User: A tryptophan amid a run of arginines stands out in this site on glutamate racemase from Pseudomonadota. How does my 68-residue minibinder engage it?

Target: MAKAHRHRRVQRHWRQRRLNVNAPIGVFDSGIGGLSVLRALQKALPHERFVYLADSAHAPYGEKTEAFVTQRTLTIALHLRAQHHIKALVVACNTATAAAIHALRALHPQLPLVGVEPALKPALALSRTGHIGVIATRGTVGSDKFARLLASLQAEAHFVVQACNGLALAIEQSTLPDQARAAQDQISHLLQTYTQAMGRFGTGPGDIDTLVLGCTHYVFVEDELRQLLGPDVQLLSTGEAVARQTQRLLAAADLLNTQAPHETAQPMRLLTTGDLQGLQAAAQRWLGLPPELCEAAPATLQA

Starting binder: MKVYHIKIIAPPPNDDDSDEERDYTLRLEIHGDAIIAYLIDEDGKATEIEADDEDLAEFRELAREYDQ

Modelled complex:
Amino acid sequence: MAKAHRHRRVQRHWRQRRLNVNAPIGVFDSGIGGLSVLRALQKALPHERFVYLADSAHAPYGEKTEAFVTQRTLTIALHLRAQHHIKALVVACNTATAAAIHALRALHPQLPLVGVEPALKPALALSRTGHIGVIATRGTVGSDKFARLLASLQAEAHFVVQACNGLALAIEQSTLPDQARAAQDQISHLLQTYTQAMGRFGTGPGDIDTLVLGCTHYVFVEDELRQLLGPDVQLLSTGEAVARQTQRLLAAADLLNTQAPHETAQPMRLLTTGDLQGLQAAAQRWLGLPPELCEAAPATLQA
Amino acid sequence: MKVYHIKIIAPPPNDDDSDEERDYTLRLEIHGDAIIAYLIDEDGKATEIEADDEDLAEFRELAREYDQ
Repeated sequence: MAKAHRHRRVQRHWRQRRLNVNAPIGVFDSGIGGLSVLRALQKALPHERFVYLADSAHAPYGEKTEAFVTQRTLTIALHLRAQHHIKALVVACNTATAAAIHALRALHPQLPLVGVEPALKPALALSRTGHIGVIATRGTVGSDKFARLLASLQAEAHFVVQACNGLALAIEQSTLPDQARAAQDQISHLLQTYTQAMGRFGTGPGDIDTLVLGCTHYVFVEDELRQLLGPDVQLLSTGEAVARQTQRLLAAADLLNTQAPHETAQPMRLLTTGDLQGLQAAAQRWLGLPPELCEAAPATLQA
Repeated sequence: MKVYHIKIIAPPPNDDDSDEERDYTLRLEIHGDAIIAYLIDEDGKATEIEADDEDLAEFRELAREYDQ
């Protein structure tokens, strides 16, 4: 067919789309790990509504290619904006942030956007020995974003970085009823293996006295890490920092709900591309949420 | 997702201020039922537009034409 109508005259008068202060905040993770960030957001912003999406069919992202992670992240952001009309997006996945945050900002410059990154700079303030451990996924450790962050701080402390292959997957599997016990055994094995490989933890000279949890999943094994490493090692995650940044961005955009009565019956929706029972179990276990708040994501998001 | 850049002639967004028509690039982001549309002006400034059901149907038709 001829190309004459490619420069189509459109006699429609459009309005610029505006973000709505009553719209939900979108929260996205590769799986259930982002529930740790959602929990921090809910506590800090009790008057806000949330839509959480777990891309559990493709979790964990830390073991996928950067191109795959970037494309999934962009597609999910499109769905959250178009279908749920979110007023802000929190990328609650270290791997997705590392791979895709710059592309998301370029694509959606008007959307308040918050990513997560390992809390290396706060760890400098807490460490007394100057030896700081970092556990993260292979995808995070191998990313340019992480390398730049580490390089900017490495003159100020000795960072011991450990990629923890398999750990995020085991945490995902621990929420599945038929896999929970085996997954817990794997978690315990991997934590012991990876922390032993990092060196001595403690408060003496040369000891690692601070451990950065560089994956949102790892928050859910914090108690086991405390038992393994002792009470004097500081464990750091990013949930509270993400919540503060989200609050600041919403306030600057005049999109923050404060002090308002909230009469909406459903302040929270949780979606998954994977097993619904797994999301329900994780939401109940770690956030105390009823299972009816969880639902399947649209089939078009399931590959 | 798929991204389309389609040349169109249209009134400026928020047209209460103008009756003129201008050259835009219509950027469509499409995946399944999800569509977001932007008008990109000659300076490269993108404005996300509010689209009703009639607009969305037309955007899908324009996208089909460019998938040939």

Advisor: All structures and binding effects here are computed, not measured. Binder Ile8, Leu39, Ile49 and Phe59 surround that tryptophan, target Trp14, while acidic side chains pair with nearby arginines. The binder's sheet also rests against the target helix bearing Leu78. This design is our first baseline.

User: What does p.Met1Thr/p.Ile9Glu do to the binder?

Advisor: It is predicted to impair binding severely. Binder Met1 originally lies against target Leu74, Thr75 and Leu78, and binder Ile9 pairs its backbone with target Arg8 and Val10. The variant cannot be placed reliably, and neither mutation can be blamed alone.

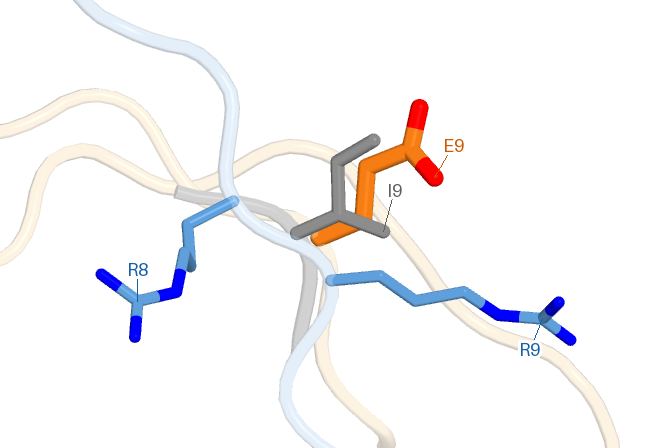
Binder p.Ile9Glu near target Arg8 and Arg9, with the old side chain gray, the new orange and target residues blue. The close-ups each come from a single predicted structure, whose polar contacts are dashed; only those that persist from model to model count as bonds in the text.

User: And p.Ile36Leu?

Advisor: Predicted binding is essentially unchanged, so the baseline stays. Both isomers contact target Leu78, Arg81 and Ala82, suggesting that either hydrophobic shape fits.

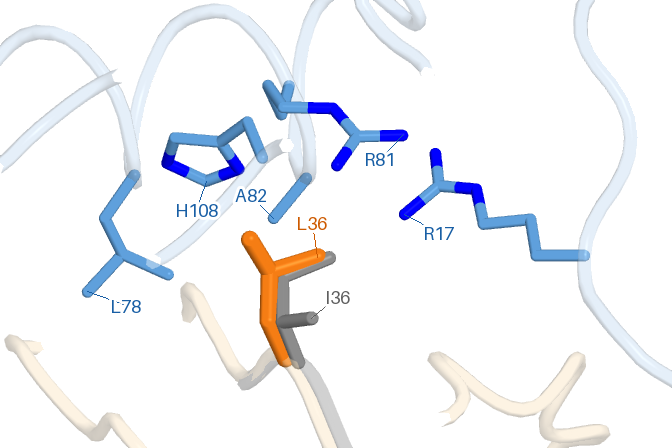
Binder p.Ile36Leu with target Leu78, Arg81 and Ala82.

User: What about p.Asp15Ser?

Advisor: By the model, it is about as likely to bind. Serine turns a glancing contact with target His13 into a hydrogen bond, without evident benefit, and is not kept.

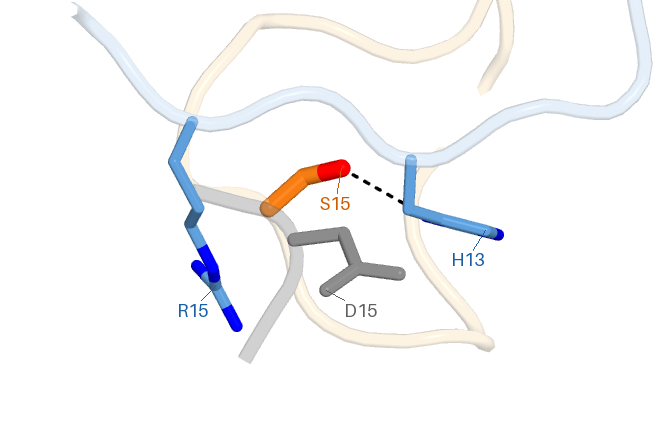
Binder p.Asp15Ser beside target His13 and Arg15.

User: How does p.Ala34Glu fare?

Advisor: It leaves predicted binding about level and is set aside. Alanine touches target Leu78 and His79, whereas glutamate hydrogen-bonds to His79 and reaches Ala82. Binder Arg27 gains contacts while Glu29 and His31 lose some, so the changes may cancel.

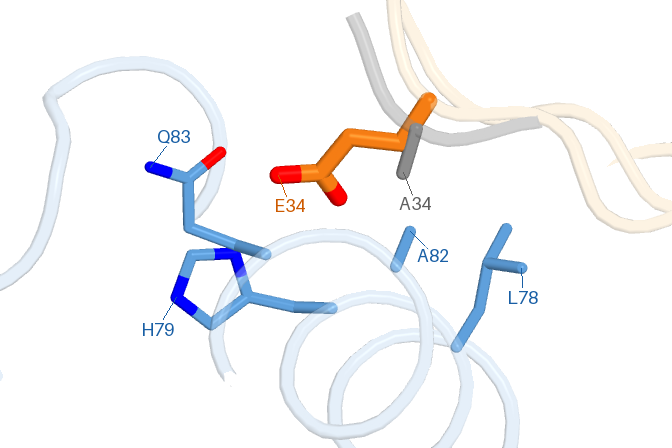
Binder p.Ala34Glu with target Leu78, His79 and Ala82.

User: What happens with p.Ile36Leu/p.Glu50Leu/p.Glu58Leu?

Advisor: This variant is predicted to improve binding and becomes the baseline. Binder positions 36 and 50 keep their contacts. Position 58 still skims target Arg8 and Val10, and now Arg12 and Trp14 too. Binder Glu61 gains a salt bridge to target Arg8, while binder Tyr38 loses its hydrogen bond to target His108. Leucine may suit the nonpolar surroundings of target Val10, but its contribution is not isolated.

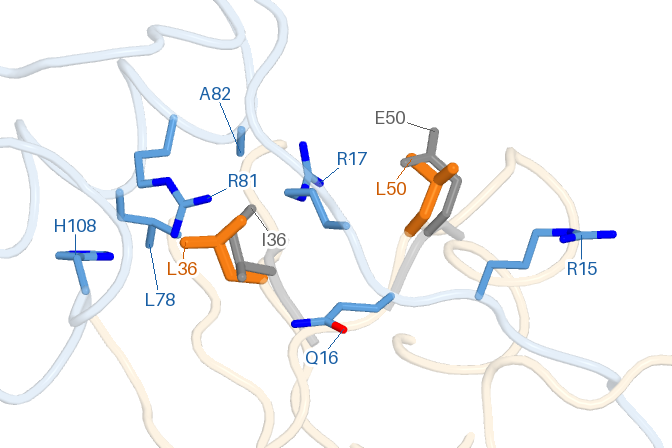
Binder p.Ile36Leu/p.Glu50Leu with target Arg15, Arg17, Leu78 and Arg81.

User: From there, p.Ile8Met/p.Ser18Pro/p.Ile30Leu?

Advisor: The model makes it less likely to bind, so it is dropped. Binder Met8 adds target Arg8 to the existing Val10 and Trp14 contacts, and the other two positions remain marginal. However, backbone hydrogen bonds to target Val10 and Trp14 disappear, which may outweigh the added packing.

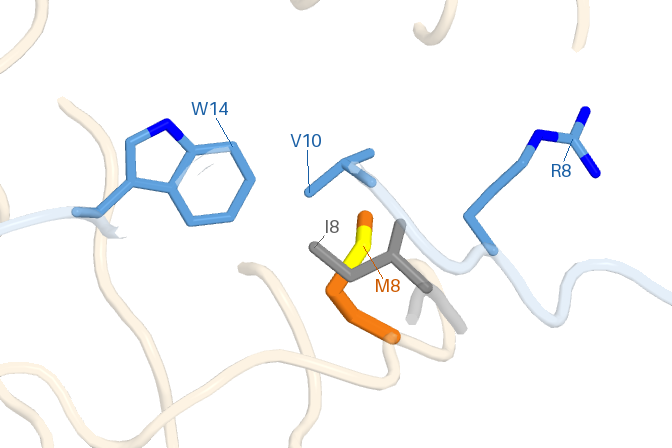
Binder p.Ile8Met among target Arg8, Val10 and Trp14.

User: And p.Glu48Gln/p.Leu58Gln?

Advisor: Binding is predicted to be greatly impaired. Baseline Glu48 forms salt bridges with target Arg17 and Arg81, and baseline Leu58 grazes target Val10 and Trp14. Losing either charge or hydrophobicity could matter, but the variant has no dependable modelled arrangement to inspect.

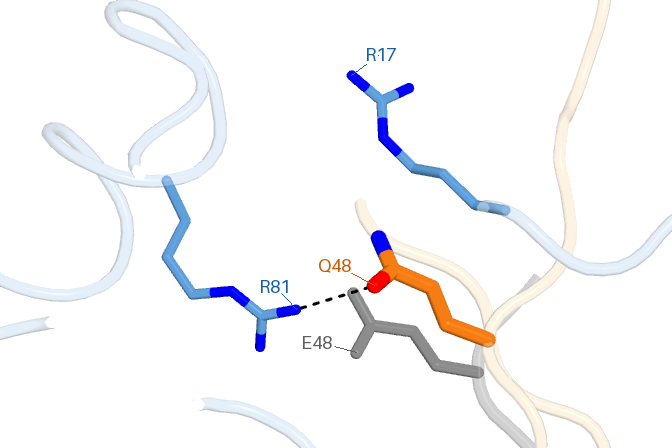
Binder p.Glu48Gln near target Arg17 and Arg81.

User: What does p.Asp15Glu do?

Advisor: It makes no appreciable difference to predicted binding. A faint contact with target His13 becomes a hydrogen bond through the binder's backbone, and the baseline stands.

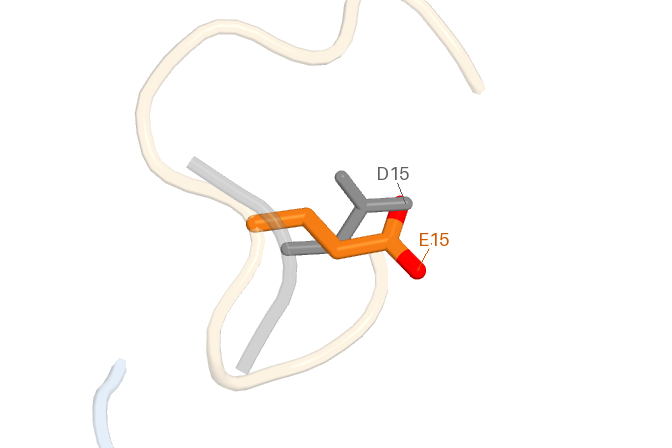
Binder p.Asp15Glu, with no target residue close enough to draw.

User: How about p.His31Tyr/p.Ala34Thr/p.Glu61Tyr?

Advisor: That variant is far less likely to bind, by the model. Binder Tyr31 touches target Thr75 and Leu78 but loses histidine's hydrogen bonds to His79 and its contacts with Thr300 and Leu301. Binder Thr34 trades target His79 for Ala82, and binder Tyr61 forfeits the salt bridge to target Arg8. Any of these losses could contribute.

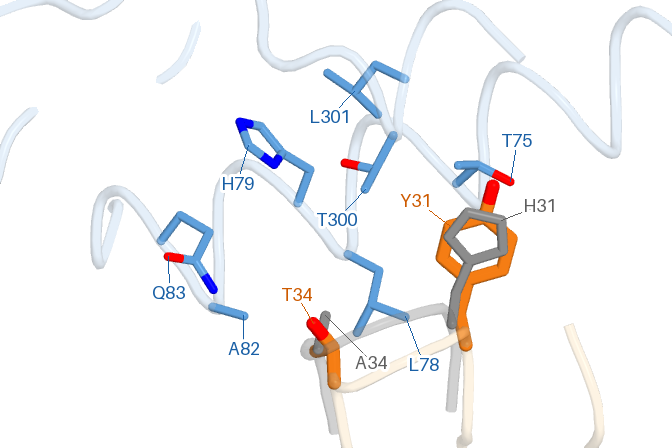
Binder p.His31Tyr/p.Ala34Thr with target Thr75, Leu78, His79 and Thr300.

User: And p.Gln68Glu?

Advisor: Predicted binding holds steady. The binder's terminal residue, previously without a stable partner, gains a backbone hydrogen bond to target Lys3, perhaps too peripheral to matter. It is not carried forward.

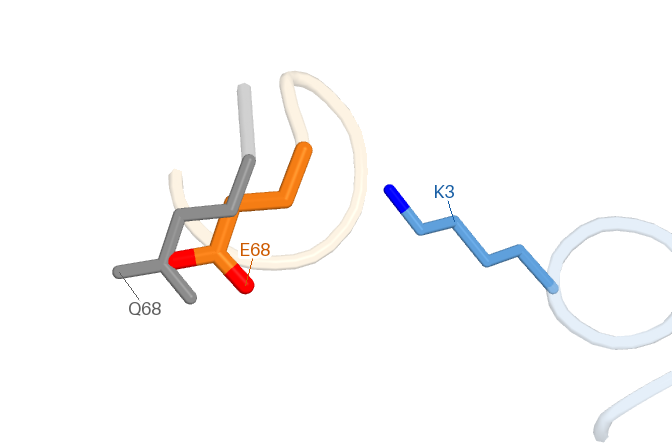
Binder p.Gln68Glu near target Lys3.

User: What about p.Ile35Val?

Advisor: The model rates it about equally likely to bind, leaving the baseline in place. Both side chains only brush target Leu78 and Ala82, so the missing carbon probably costs little.

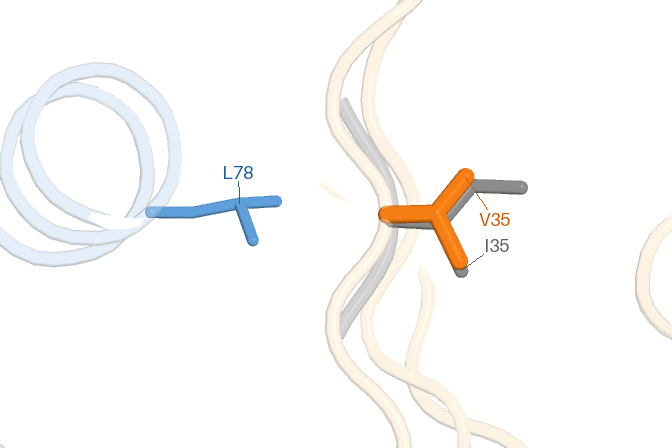
Binder p.Ile35Val near target Leu78.

User: And p.Ala34Val?

Advisor: This mutation is predicted to impair binding sharply. Valine keeps target Leu78 but exchanges His79 for Ala82. Binder His31 loses target Thr300 and Leu301, and binder Leu36 loses target Ala82. Since the longer glutamate is tolerated in the starting design, the trouble may be crowding from a branch next to the backbone, which threonine also has.

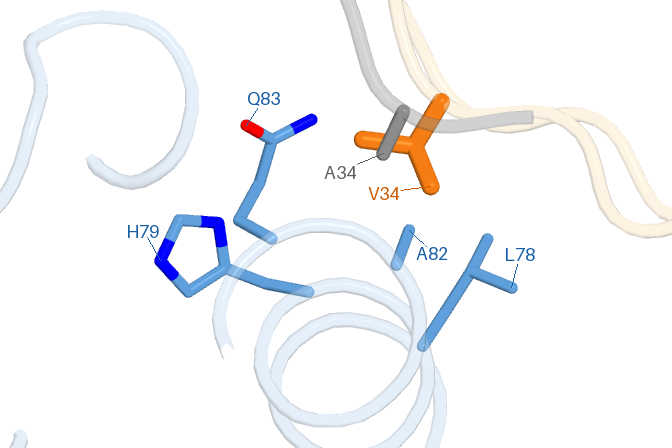
Binder p.Ala34Val with target Leu78, His79 and Ala82.

User: What comes of p.Ala10Val/p.Ser18Asp?

Advisor: By the model, binding becomes less likely. Binder position 10 shifts its light contacts from target Trp14 toward Arg12 and His13, while position 18 loses touch with target His13. Binder Pro11 also leaves target Arg12 and His13, and binder Asn14 loses its backbone pairing with target Trp14, suggesting a displaced loop.

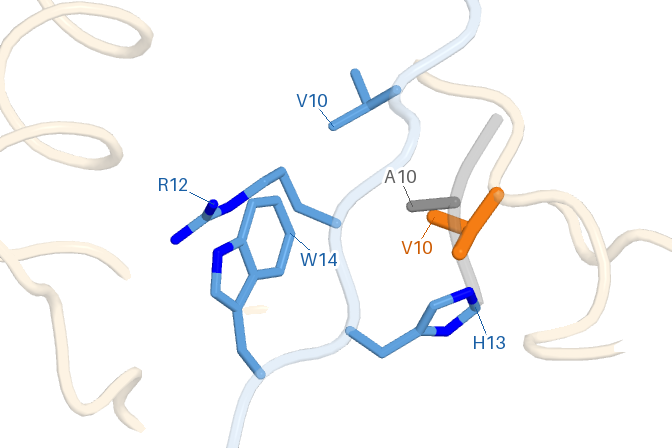
Binder p.Ala10Val among target Val10, Arg12, His13 and Trp14.

User: How does p.Asp16Trp/p.Ala34Leu compare?

Advisor: It is predicted to impair binding. Binder Trp16 replaces a salt bridge to target Arg15 with packing against His13 and Arg15. Binder Leu34 adds target Ala82 to alanine's contacts, while binder His31 loses target Leu301. Lost charge and added bulk are both plausible causes.

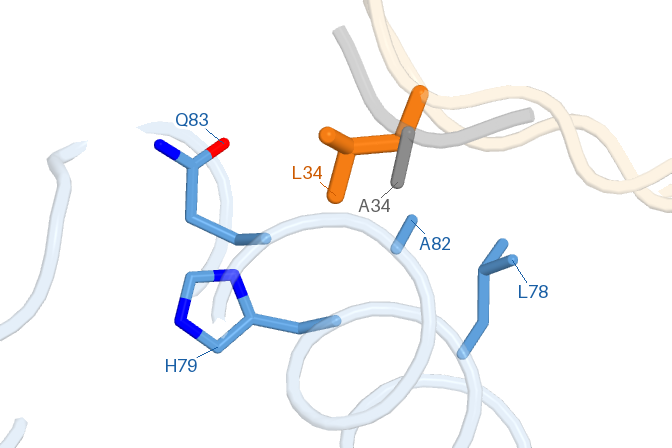
Binder p.Ala34Leu with target Leu78, His79 and Ala82.

User: And p.Asp16Glu?

Advisor: Predicted binding is much the same, so the baseline stays. The salt bridge to target Arg15 fades to a slight contact, while binder Ser18 gains a backbone hydrogen bond to target His13. That bridge appears dispensable, at least when the charge remains.

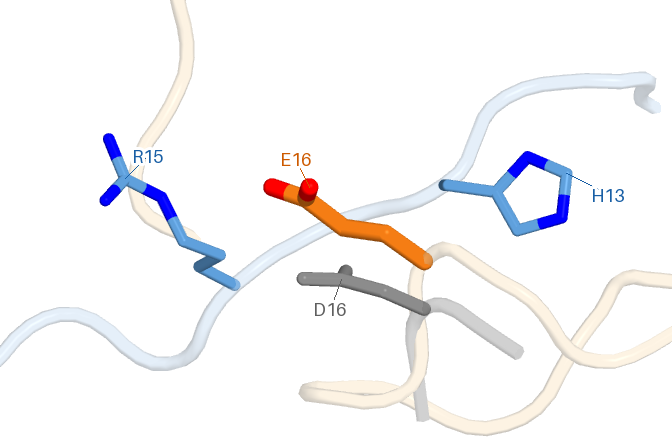
Binder p.Asp16Glu beside target His13 and Arg15.

User: What about p.Pro13Ile/p.Leu50Glu?

Advisor: This variant is more likely to bind, by the model, and becomes the baseline. Where proline hardly reaches target Trp14, isoleucine settles against both Trp14 and Arg15. Restored binder Glu50 keeps the same contacts with target Arg15 and Arg17, and binder Tyr38 regains its bond to target His108. Better packing, negative charge near the arginines, or both may help.

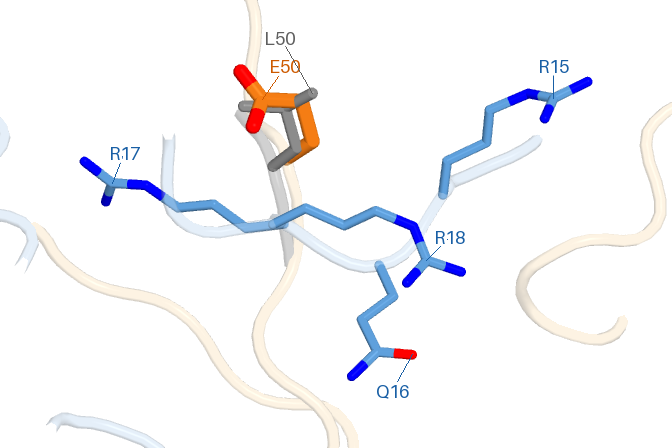
Binder p.Leu50Glu with target Arg15, Gln16, Arg17 and Arg18.

User: And p.Glu29Leu?

Advisor: It is predicted to improve binding and is carried forward. Glutamate contacts target Leu78, whereas leucine spans Leu78 and Leu107, probably a better match for this hydrophobic patch. Binder Arg27, Tyr38 and Leu58 also gain packing against target Leu107, Pro109 and Val10, respectively.

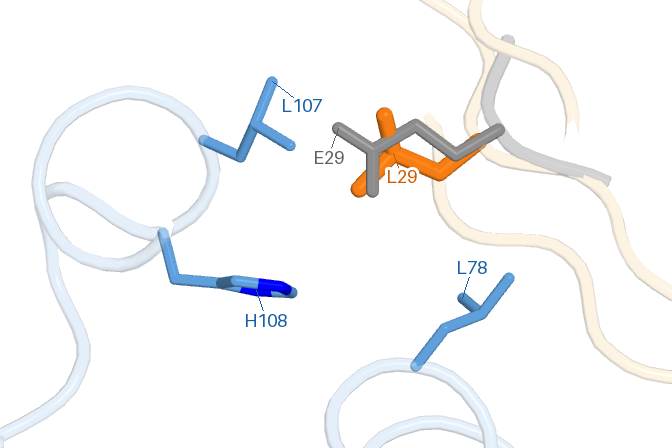
Binder p.Glu29Leu with target Leu78, Leu107 and His108.

User: Which design is best overall?

Advisor: The one carrying p.Pro13Ile/p.Glu29Leu/p.Ile36Leu/p.Glu58Leu, which the model makes far more likely to bind than the start.

Its sequence: MKVYHIKIIAPPINDDDSDEERDYTLRLLIHGDAILAYLIDEDGKATEIEADDEDLALFRELAREYDQ

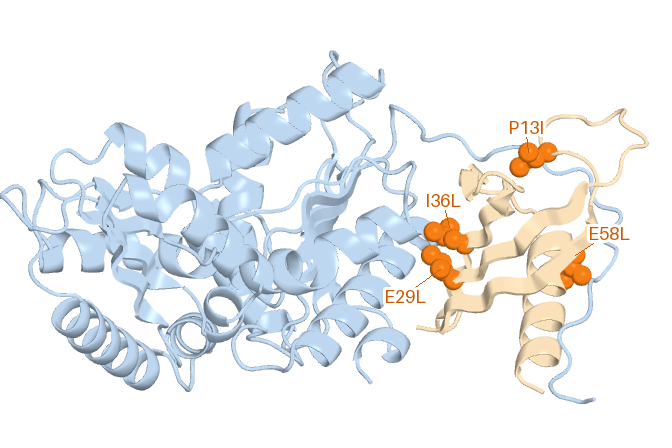
The final complex, with the target pale blue, the binder pale orange and side chains that differ from the start as orange spheres.

User: What does this target want from a binder?

Advisor: The predictions favor hydrophobic cover in two places. Binder Ile8, Ile13, Leu39, Ile49, Leu58 and Phe59 gather around target Trp14 and Val10. Binder Met1, Leu29, Ala34 and either leucine or isoleucine at 36 cover target Leu78. Only the leucine at 29 shows a predicted gain as a single mutation.

Around these patches, the favored design pairs the backbone of binder positions 9, 14, 48 and 50 with the target's N-terminal stretch. It also meets the target's arginines with acidic residues, including binder Glu48, Asp52, Asp55 and Glu61.

The predictions favor keeping alanine at binder position 34 and avoiding valine there. With less certainty, because those mutations come in combinations, they argue against disturbing the backbone pairing or replacing binder Met1, His31 or Glu48. Extra hydrogen bonds at the edge, from binder positions 15 or 68, bring no predicted benefit.